A phenylalanine flanked by methionine and isoleucine on one helical face marks the binding site on the nucleoid-associated protein EbfC from Borrelia recurrentis. The binder is an 80-residue miniprotein. All structures and binding effects described here are computed, and none is measured.

Target sequence: MAVNPLDFLKNMSNFKDNIDNIKKEISQIVVCGRAGSDVVVVEMNGEFVVKKILIKEDFFNDLDNEALEHMIKSAFNDAVFKVKEEIKSKTMGSIPFGI

Starting binder sequence: NKLAREVLESIAFLIQAARIMLDDDDLLEFLTKLEGFILKFMEVFKDDPEIMKTAERSLATVRRLQRKARRRARAKRAAQ

Folding the sequences together gives this model.
Amino acid sequence: MAVNPLDFLKNMSNFKDNIDNIKKEISQIVVCGRAGSDVVVVEMNGEFVVKKILIKEDFFNDLDNEALEHMIKSAFNDAVFKVKEEIKSKTMGSIPFGI
Amino acid sequence: NKLAREVLESIAFLIQAARIMLDDDDLLEFLTKLEGFILKFMEVFKDDPEIMKTAERSLATVRRLQRKARRRARAKRAAQ
């Protein structure tokens, strides 16, 4: 069947508006991935860009390299998980194909 | 034609977001619906060569990702 151009143009406009809103919400995502009771904190945005890594100075004397590497990995993975959950939350209920 | 270009940009963005958040079965369902939308888009804009060129690229990307997701879904089922 031929596509009705006027109905499709409205669907295109609604589609674009929904996506623009989702982009705006994703651009505002900031999460903190954490490990070791905040010994390592990784700040990450909605584009999965690490903005900051913070390591508490109080624990430097008590950490060996293996423990610190484990906490950094865990904090990164926690940050990635949190960004993915935010993106999923903002997109899964909002995209109306064909409407 | 400004709206048409903006919709094509929105399609590209949405493909990337879906790849991040959806497992292969949900991704396949999503990409199949998006393919249908792109085909309707191309029917409406068939006489605009620049819009069609970009839309054809988007369609090719969707179809490539569908094939990859189907392969991963089959491999997962075979491993179970």

Each variant carries one swap in the binder and is compared with the baseline, the best design up to that point.

The first variant, p.Glu43Lys, reverses the charge of a residue on the binder's second helix that lies against target Val3. The mutation is predicted to spare affinity, and the baseline stays. The lysine only grazes target Met1 and Val3, while binder Phe30 gains contact with target Ile95. The glutamate has no salt bridge to the target to lose, which may explain the tolerance.

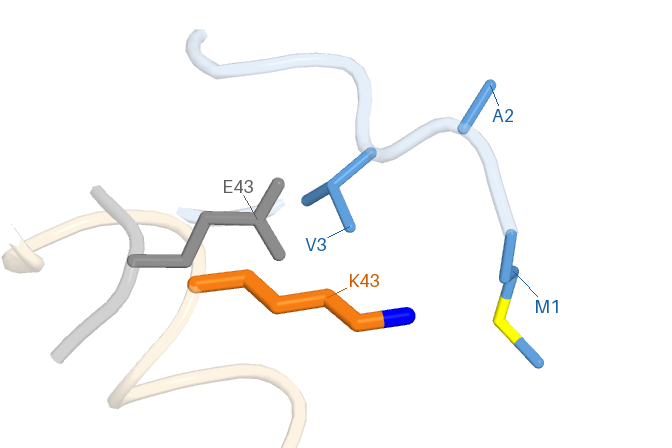
Binder swap p.Glu43Lys beside target Met1, Ala2 and Val3, with the old side chain gray, the new one orange and the target residues blue. These views use one predicted model apiece and draw its polar contacts as dashes; the text counts only contacts that most of the models share.

One turn away, p.Lys40Glu replaces a lysine that rests on target Val3 and Phe8. The swap probably makes no difference to modelled binding. Glutamate keeps both contacts, suggesting that these nonpolar partners use the side chain's carbon stem and are indifferent to its charge.

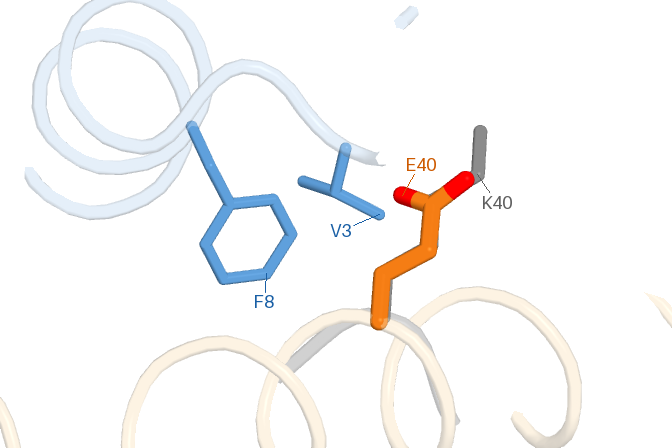
Binder swap p.Lys40Glu beside target Val3 and Phe8.

On the binder's first helix, p.Phe13Ala removes a ring that lies across target Ile19, Lys23 and Ile26. The predicted binding verdict is unfavorable. Alanine makes no lasting target contact. Binder Ser10 and Leu14 also lose target Phe15, and binder Glu6 loses its salt bridge to target Lys16, although binder Asp26 gains one to target Lys88. A methyl group seems too small to cover this patch.

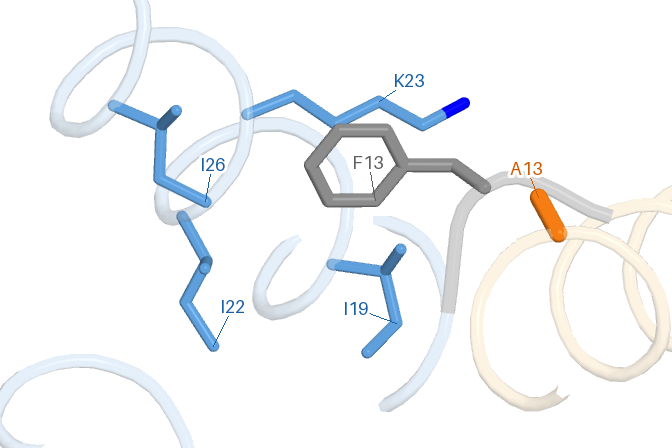
Binder swap p.Phe13Ala beside target Ile19, Ile22, Lys23 and Ile26.

The p.Phe13Asp variant puts a carboxylate where the same ring meets target Ile19, Lys23 and Ile26. Its computed effect is unfavorable for binding. Aspartate forms a salt bridge with target Lys23 but reaches neither isoleucine, and contacts from other binder residues to target Phe15, Lys16 and Lys84 lapse. The charge pair apparently cannot replace the lost nonpolar surface.

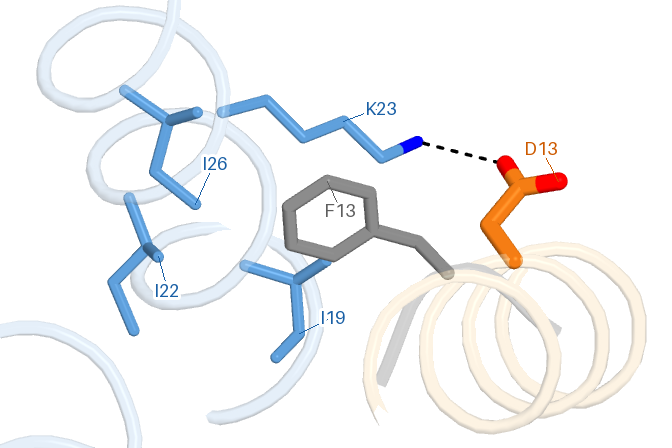
Binder swap p.Phe13Asp beside target Ile19, Ile22, Lys23 and Ile26.

The p.Val7Leu swap lengthens a first-helix side chain seated against target Met12 and Phe15. Calculations indicate that it disfavors complex formation. Leucine keeps those partners and adds target Lys16, but binder Ser10 loses target Phe15 and binder Phe13 loses target Ile19. The extra bulk may push neighboring residues off the target helix.

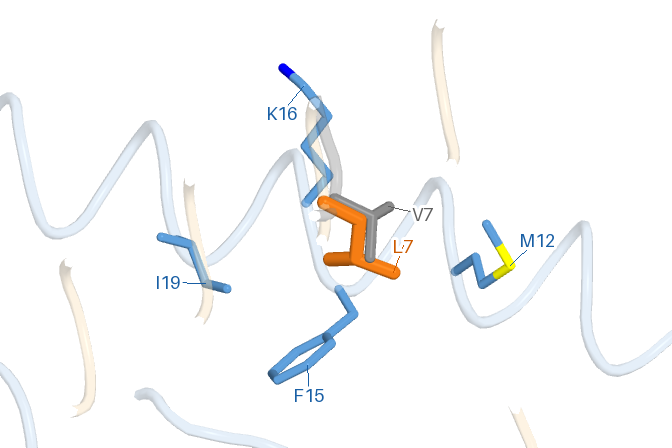
Binder swap p.Val7Leu beside target Met12, Phe15, Lys16 and Ile19.

On the second helix, p.Phe41Leu substitutes an aliphatic group for a ring touching target Phe8 and Met12. The mutation leaves predicted affinity about the same. Leucine holds both contacts, though binder Ser10 loses target Phe15, so an aromatic ring appears dispensable here.

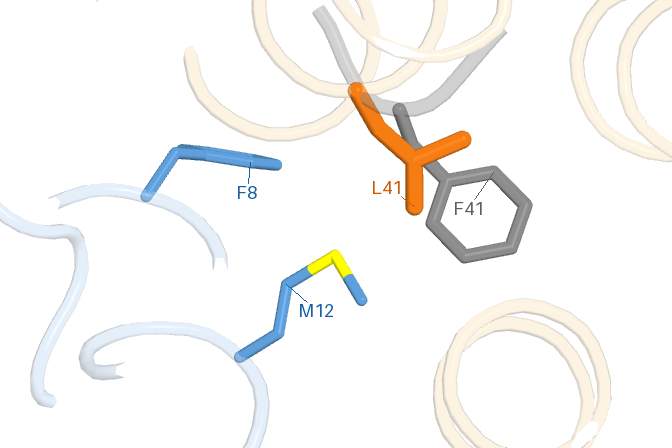
Binder swap p.Phe41Leu beside target Phe8 and Met12.

The p.Phe37Tyr variant adds a hydroxyl to a second-helix ring that contacts target Phe8, Met12 and Phe15. It is expected to improve binding and becomes the baseline. Tyrosine keeps target Phe8 and Phe15, leaves Met12 and reaches Phe97 and Ile99 in the target's C-terminal loop. Binder Phe30 gains target Ile95, while binder Glu6 loses its salt bridge to target Lys16. The benefit may come from one side chain linking the target's helical face to that loop.

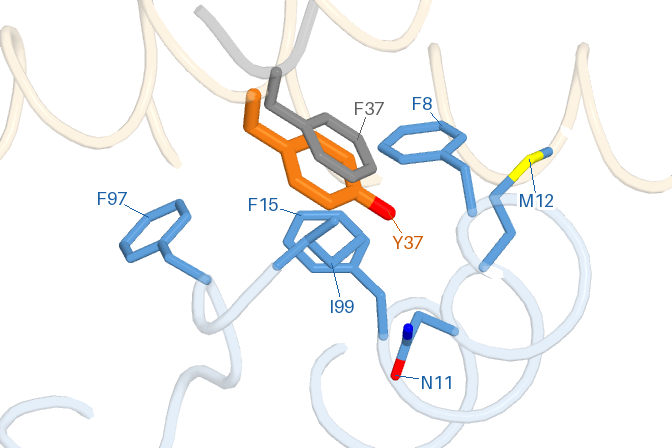
Binder swap p.Phe37Tyr beside target Phe8, Asn11, Met12, Phe15, Phe97 and Ile99.

With binder Tyr37 in place, p.Glu43Lys again replaces the glutamate next to target Val3. The computed binding verdict is neutral. Lysine only brushes that valine, consistent with a peripheral position that contributes little in either background.

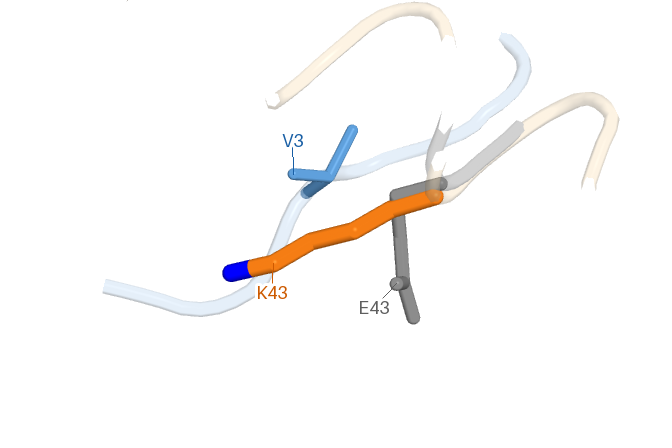
Binder swap p.Glu43Lys beside target Val3.

The p.Phe41Gln swap introduces an amide in place of the ring against target Phe8 and Met12. Its predicted effect is unfavorable for binding. Glutamine retains target Phe8 but not Met12, and binder Phe13 loses target Ile19. Since leucine is tolerated here, the requirement is probably for a hydrophobic side chain.

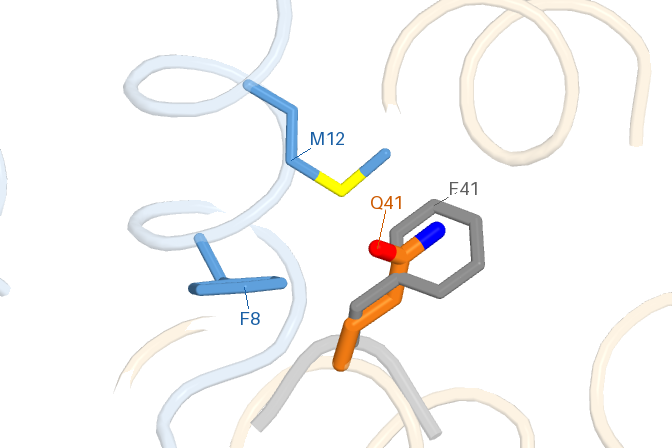
Binder swap p.Phe41Gln beside target Phe8 and Met12.

On the first helix, p.Ser10Tyr enlarges a small residue that touches target Phe15 and Ile19. Calculations indicate that it disfavors complex formation. Tyrosine contacts target Lys16, Ile19 and Lys23 and hydrogen-bonds to target Asp20, but no longer meets Phe15. The rigid ring may fit poorly, trading nonpolar contact for more exposed interactions.

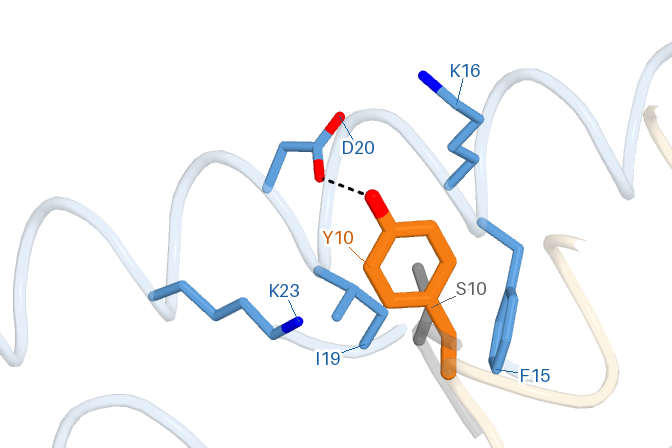
Binder swap p.Ser10Tyr beside target Phe15, Lys16, Ile19, Asp20 and Lys23.

The p.Lys33Glu variant reverses the charge of a second-helix residue lying along target Phe97. The mutation spares computed affinity. Glutamate rests on the same ring, so this contact probably depends on the methylene groups common to both residues.

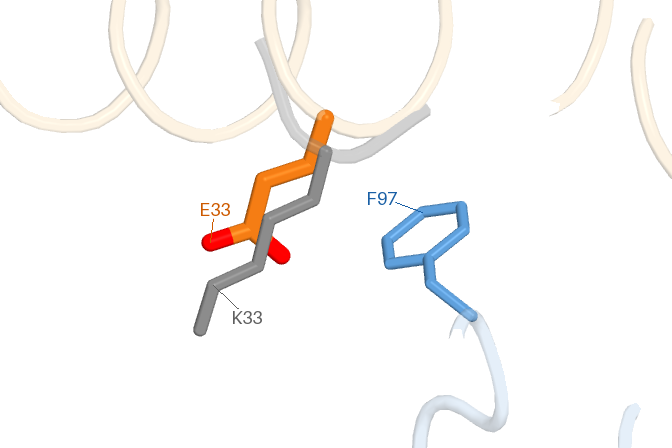
Binder swap p.Lys33Glu beside target Phe97.

The p.Phe13Ile swap puts a branched hydrophobic residue in place of the ring spanning target Ile19, Lys23 and Ile26. It is expected to impair binding. Isoleucine makes only glancing contact with target Lys23. Together with the alanine and aspartate variants, this suggests that the patch needs the reach of the ring as well as its hydrophobicity.

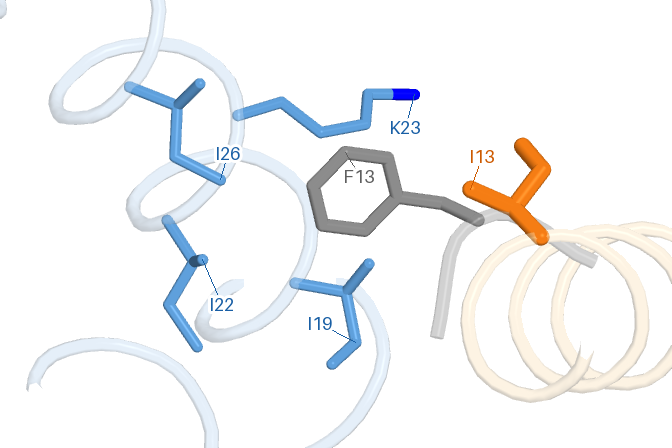
Binder swap p.Phe13Ile beside target Ile19, Ile22, Lys23 and Ile26.

Near the start of the second helix, p.Leu27Ala trims a leucine with no persistent target contact. The predicted binding verdict is favorable, and the swap joins p.Phe37Tyr in the baseline. Alanine itself only skims target Met92. That methionine gains binder Met21 and loses binder Leu22, while binder Leu14 picks up target Phe97. Binder Leu3 loses target Lys16, and binder Asp24 approaches the like-charged target Glu85. A smaller side chain may let the nearby surfaces settle together, but these mixed changes do not clearly explain the gain.

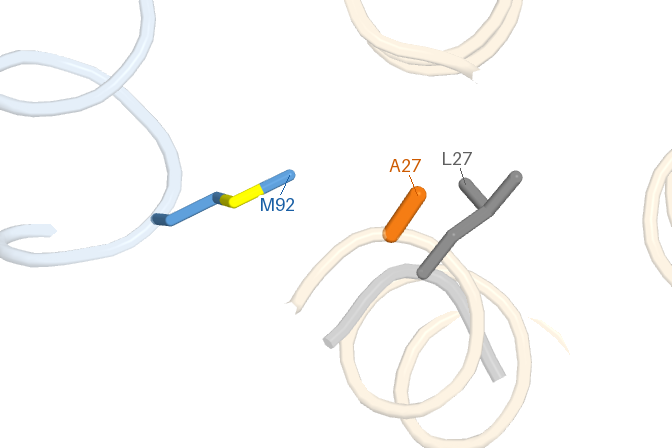
Binder swap p.Leu27Ala beside target Met92.

The p.Ile20Val variant shortens a first-helix residue in contact with target Phe48 and Lys84. Its modelled effect is neutral for binding. Valine keeps both partners, and binder Phe30 gains target Thr91. The smaller branched side chain seems sufficient.

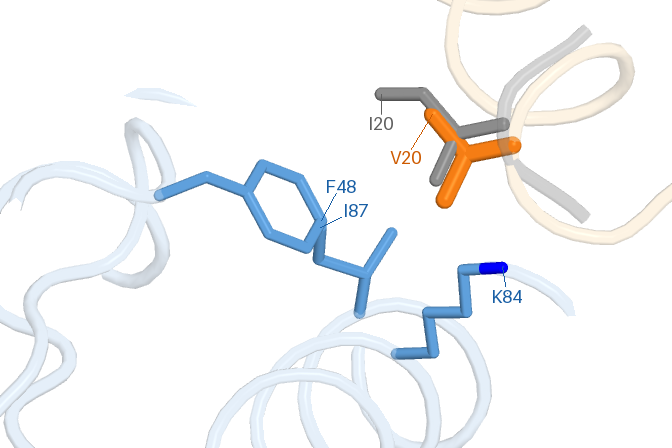
Binder swap p.Ile20Val beside target Phe48, Lys84 and Ile87.

The p.Ser10Gln swap places a longer polar side chain where serine meets target Phe15 and Ile19. Calculations indicate that it is neutral toward complex formation. Glutamine keeps both contacts, adds target Lys16 and hydrogen-bonds to target Asp20 and Lys23, while binder Phe13 loses target Ile22. Unlike tyrosine, it preserves contact with target Phe15, which may explain why it is tolerated. Its hydrogen bonds may merely replace bonds to water.

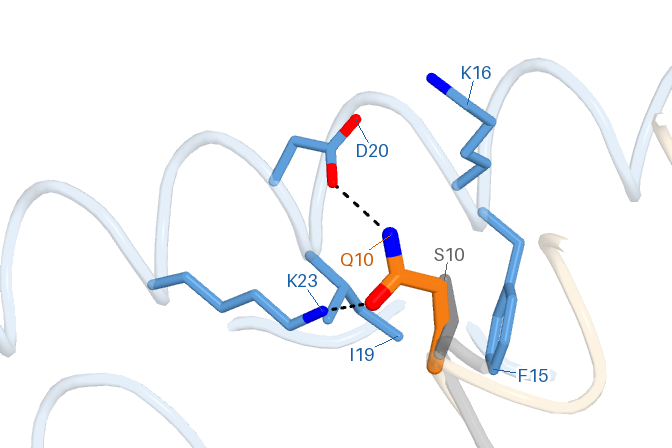
Binder swap p.Ser10Gln beside target Phe15, Lys16, Ile19, Asp20 and Lys23.

Near the binder's N terminus, p.Ala4Ile enlarges a residue that just reaches target Met12. The mutation is predicted to leave affinity much as it is. Isoleucine still only grazes the methionine. Binder Glu6 regains its salt bridge to target Lys16 and binder Phe41 loses target Met12, changes that may offset each other.

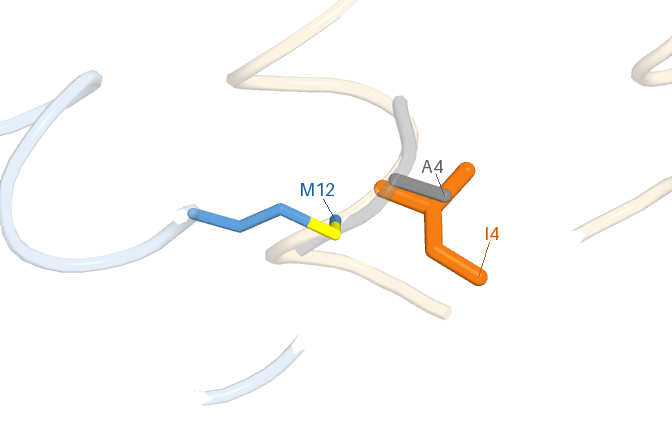
Binder swap p.Ala4Ile beside target Met12.

The p.Leu14Arg variant places a charge on the first helix where leucine sits among target Phe15, Ile19, Ile95 and Phe97. It is expected to impair binding severely. Arginine keeps target Phe15 and Ile19 and hydrogen-bonds to target Asn18 and the Phe15 backbone, but loses Ile95 and Phe97. Binder Ala17 gains target Thr91, and binder Leu3 loses target Ser13. Burying a charge in this nonpolar cluster while releasing the target's loop probably costs far more than the hydrogen bonds return.

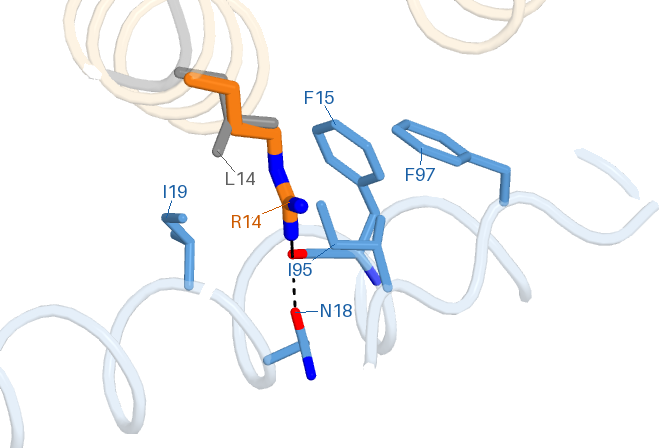
Binder swap p.Leu14Arg beside target Phe15, Asn18, Ile19, Ile95 and Phe97.

On the second helix, p.Val44Ala shrinks a residue resting on target Val3 and Phe8. The computed binding verdict is neutral. Alanine keeps target Phe8, while both it and binder Glu43 lose target Val3, suggesting that this N-terminal contact is worth little.

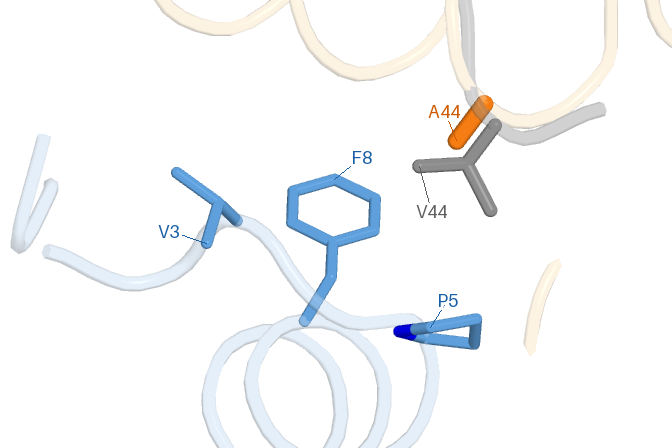
Binder swap p.Val44Ala beside target Val3, Pro5 and Phe8.

The p.Leu14Phe swap substitutes a ring for the leucine amid target Phe15, Ile19, Ile95 and Phe97. Its predicted effect is unfavorable for binding. Phenylalanine keeps target Phe15, Ile19 and Phe97 and adds Ile22 and Thr91, but loses Ile95. The penalty is smaller than with arginine, which suggests that the pocket needs a nonpolar residue first and also prefers the shape of leucine.

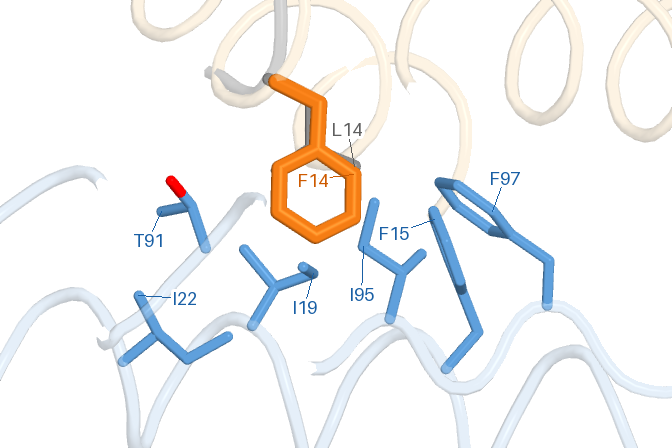
Binder swap p.Leu14Phe beside target Phe15, Ile19, Ile22, Thr91, Ile95 and Phe97.

The best design of the series carries p.Leu27Ala and p.Phe37Tyr. It ranks far above the start in predicted binding, and its interface is modelled with confidence.

Final binder sequence: NKLAREVLESIAFLIQAARIMLDDDDALEFLTKLEGYILKFMEVFKDDPEIMKTAERSLATVRRLQRKARRRARAKRAAQ

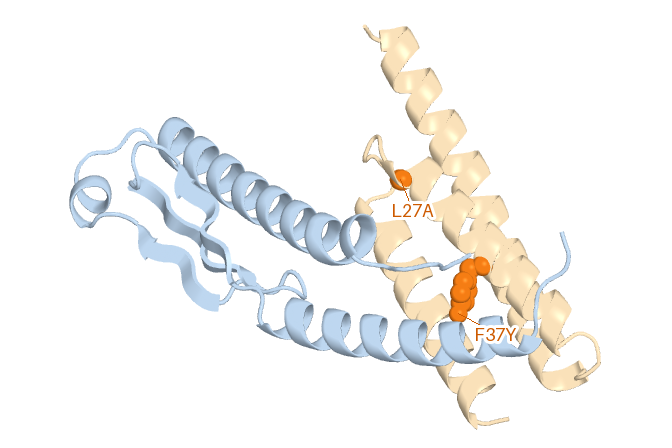
The whole final complex, with the target pale blue, the binder pale orange and the changed binder side chains, Ala27 and Tyr37, as orange spheres.

The predictions favor a largely hydrophobic binder face that covers target Phe8, Met12, Phe15 and Ile19 and also engages target Ile95 and Phe97. On the binder's first helix, they favor compact Val7, the ring of Phe13 and aliphatic Leu14, with serine or glutamine at position 10. On the second, they favor small Ala27, Tyr37 between the target's helix and loop, and a hydrophobic residue, phenylalanine or leucine, at position 41. Binder positions 33, 40 and 43 each tolerate charge reversal, and positions 4, 20 and 44 accept the size changes tried.

The predictions weigh most heavily against arginine at binder position 14. They also disfavor phenylalanine there, smaller residues at 13, leucine at 7, tyrosine at 10 and glutamine at 41. In these models, a new salt bridge or hydrogen bond does not make up for lost nonpolar fit.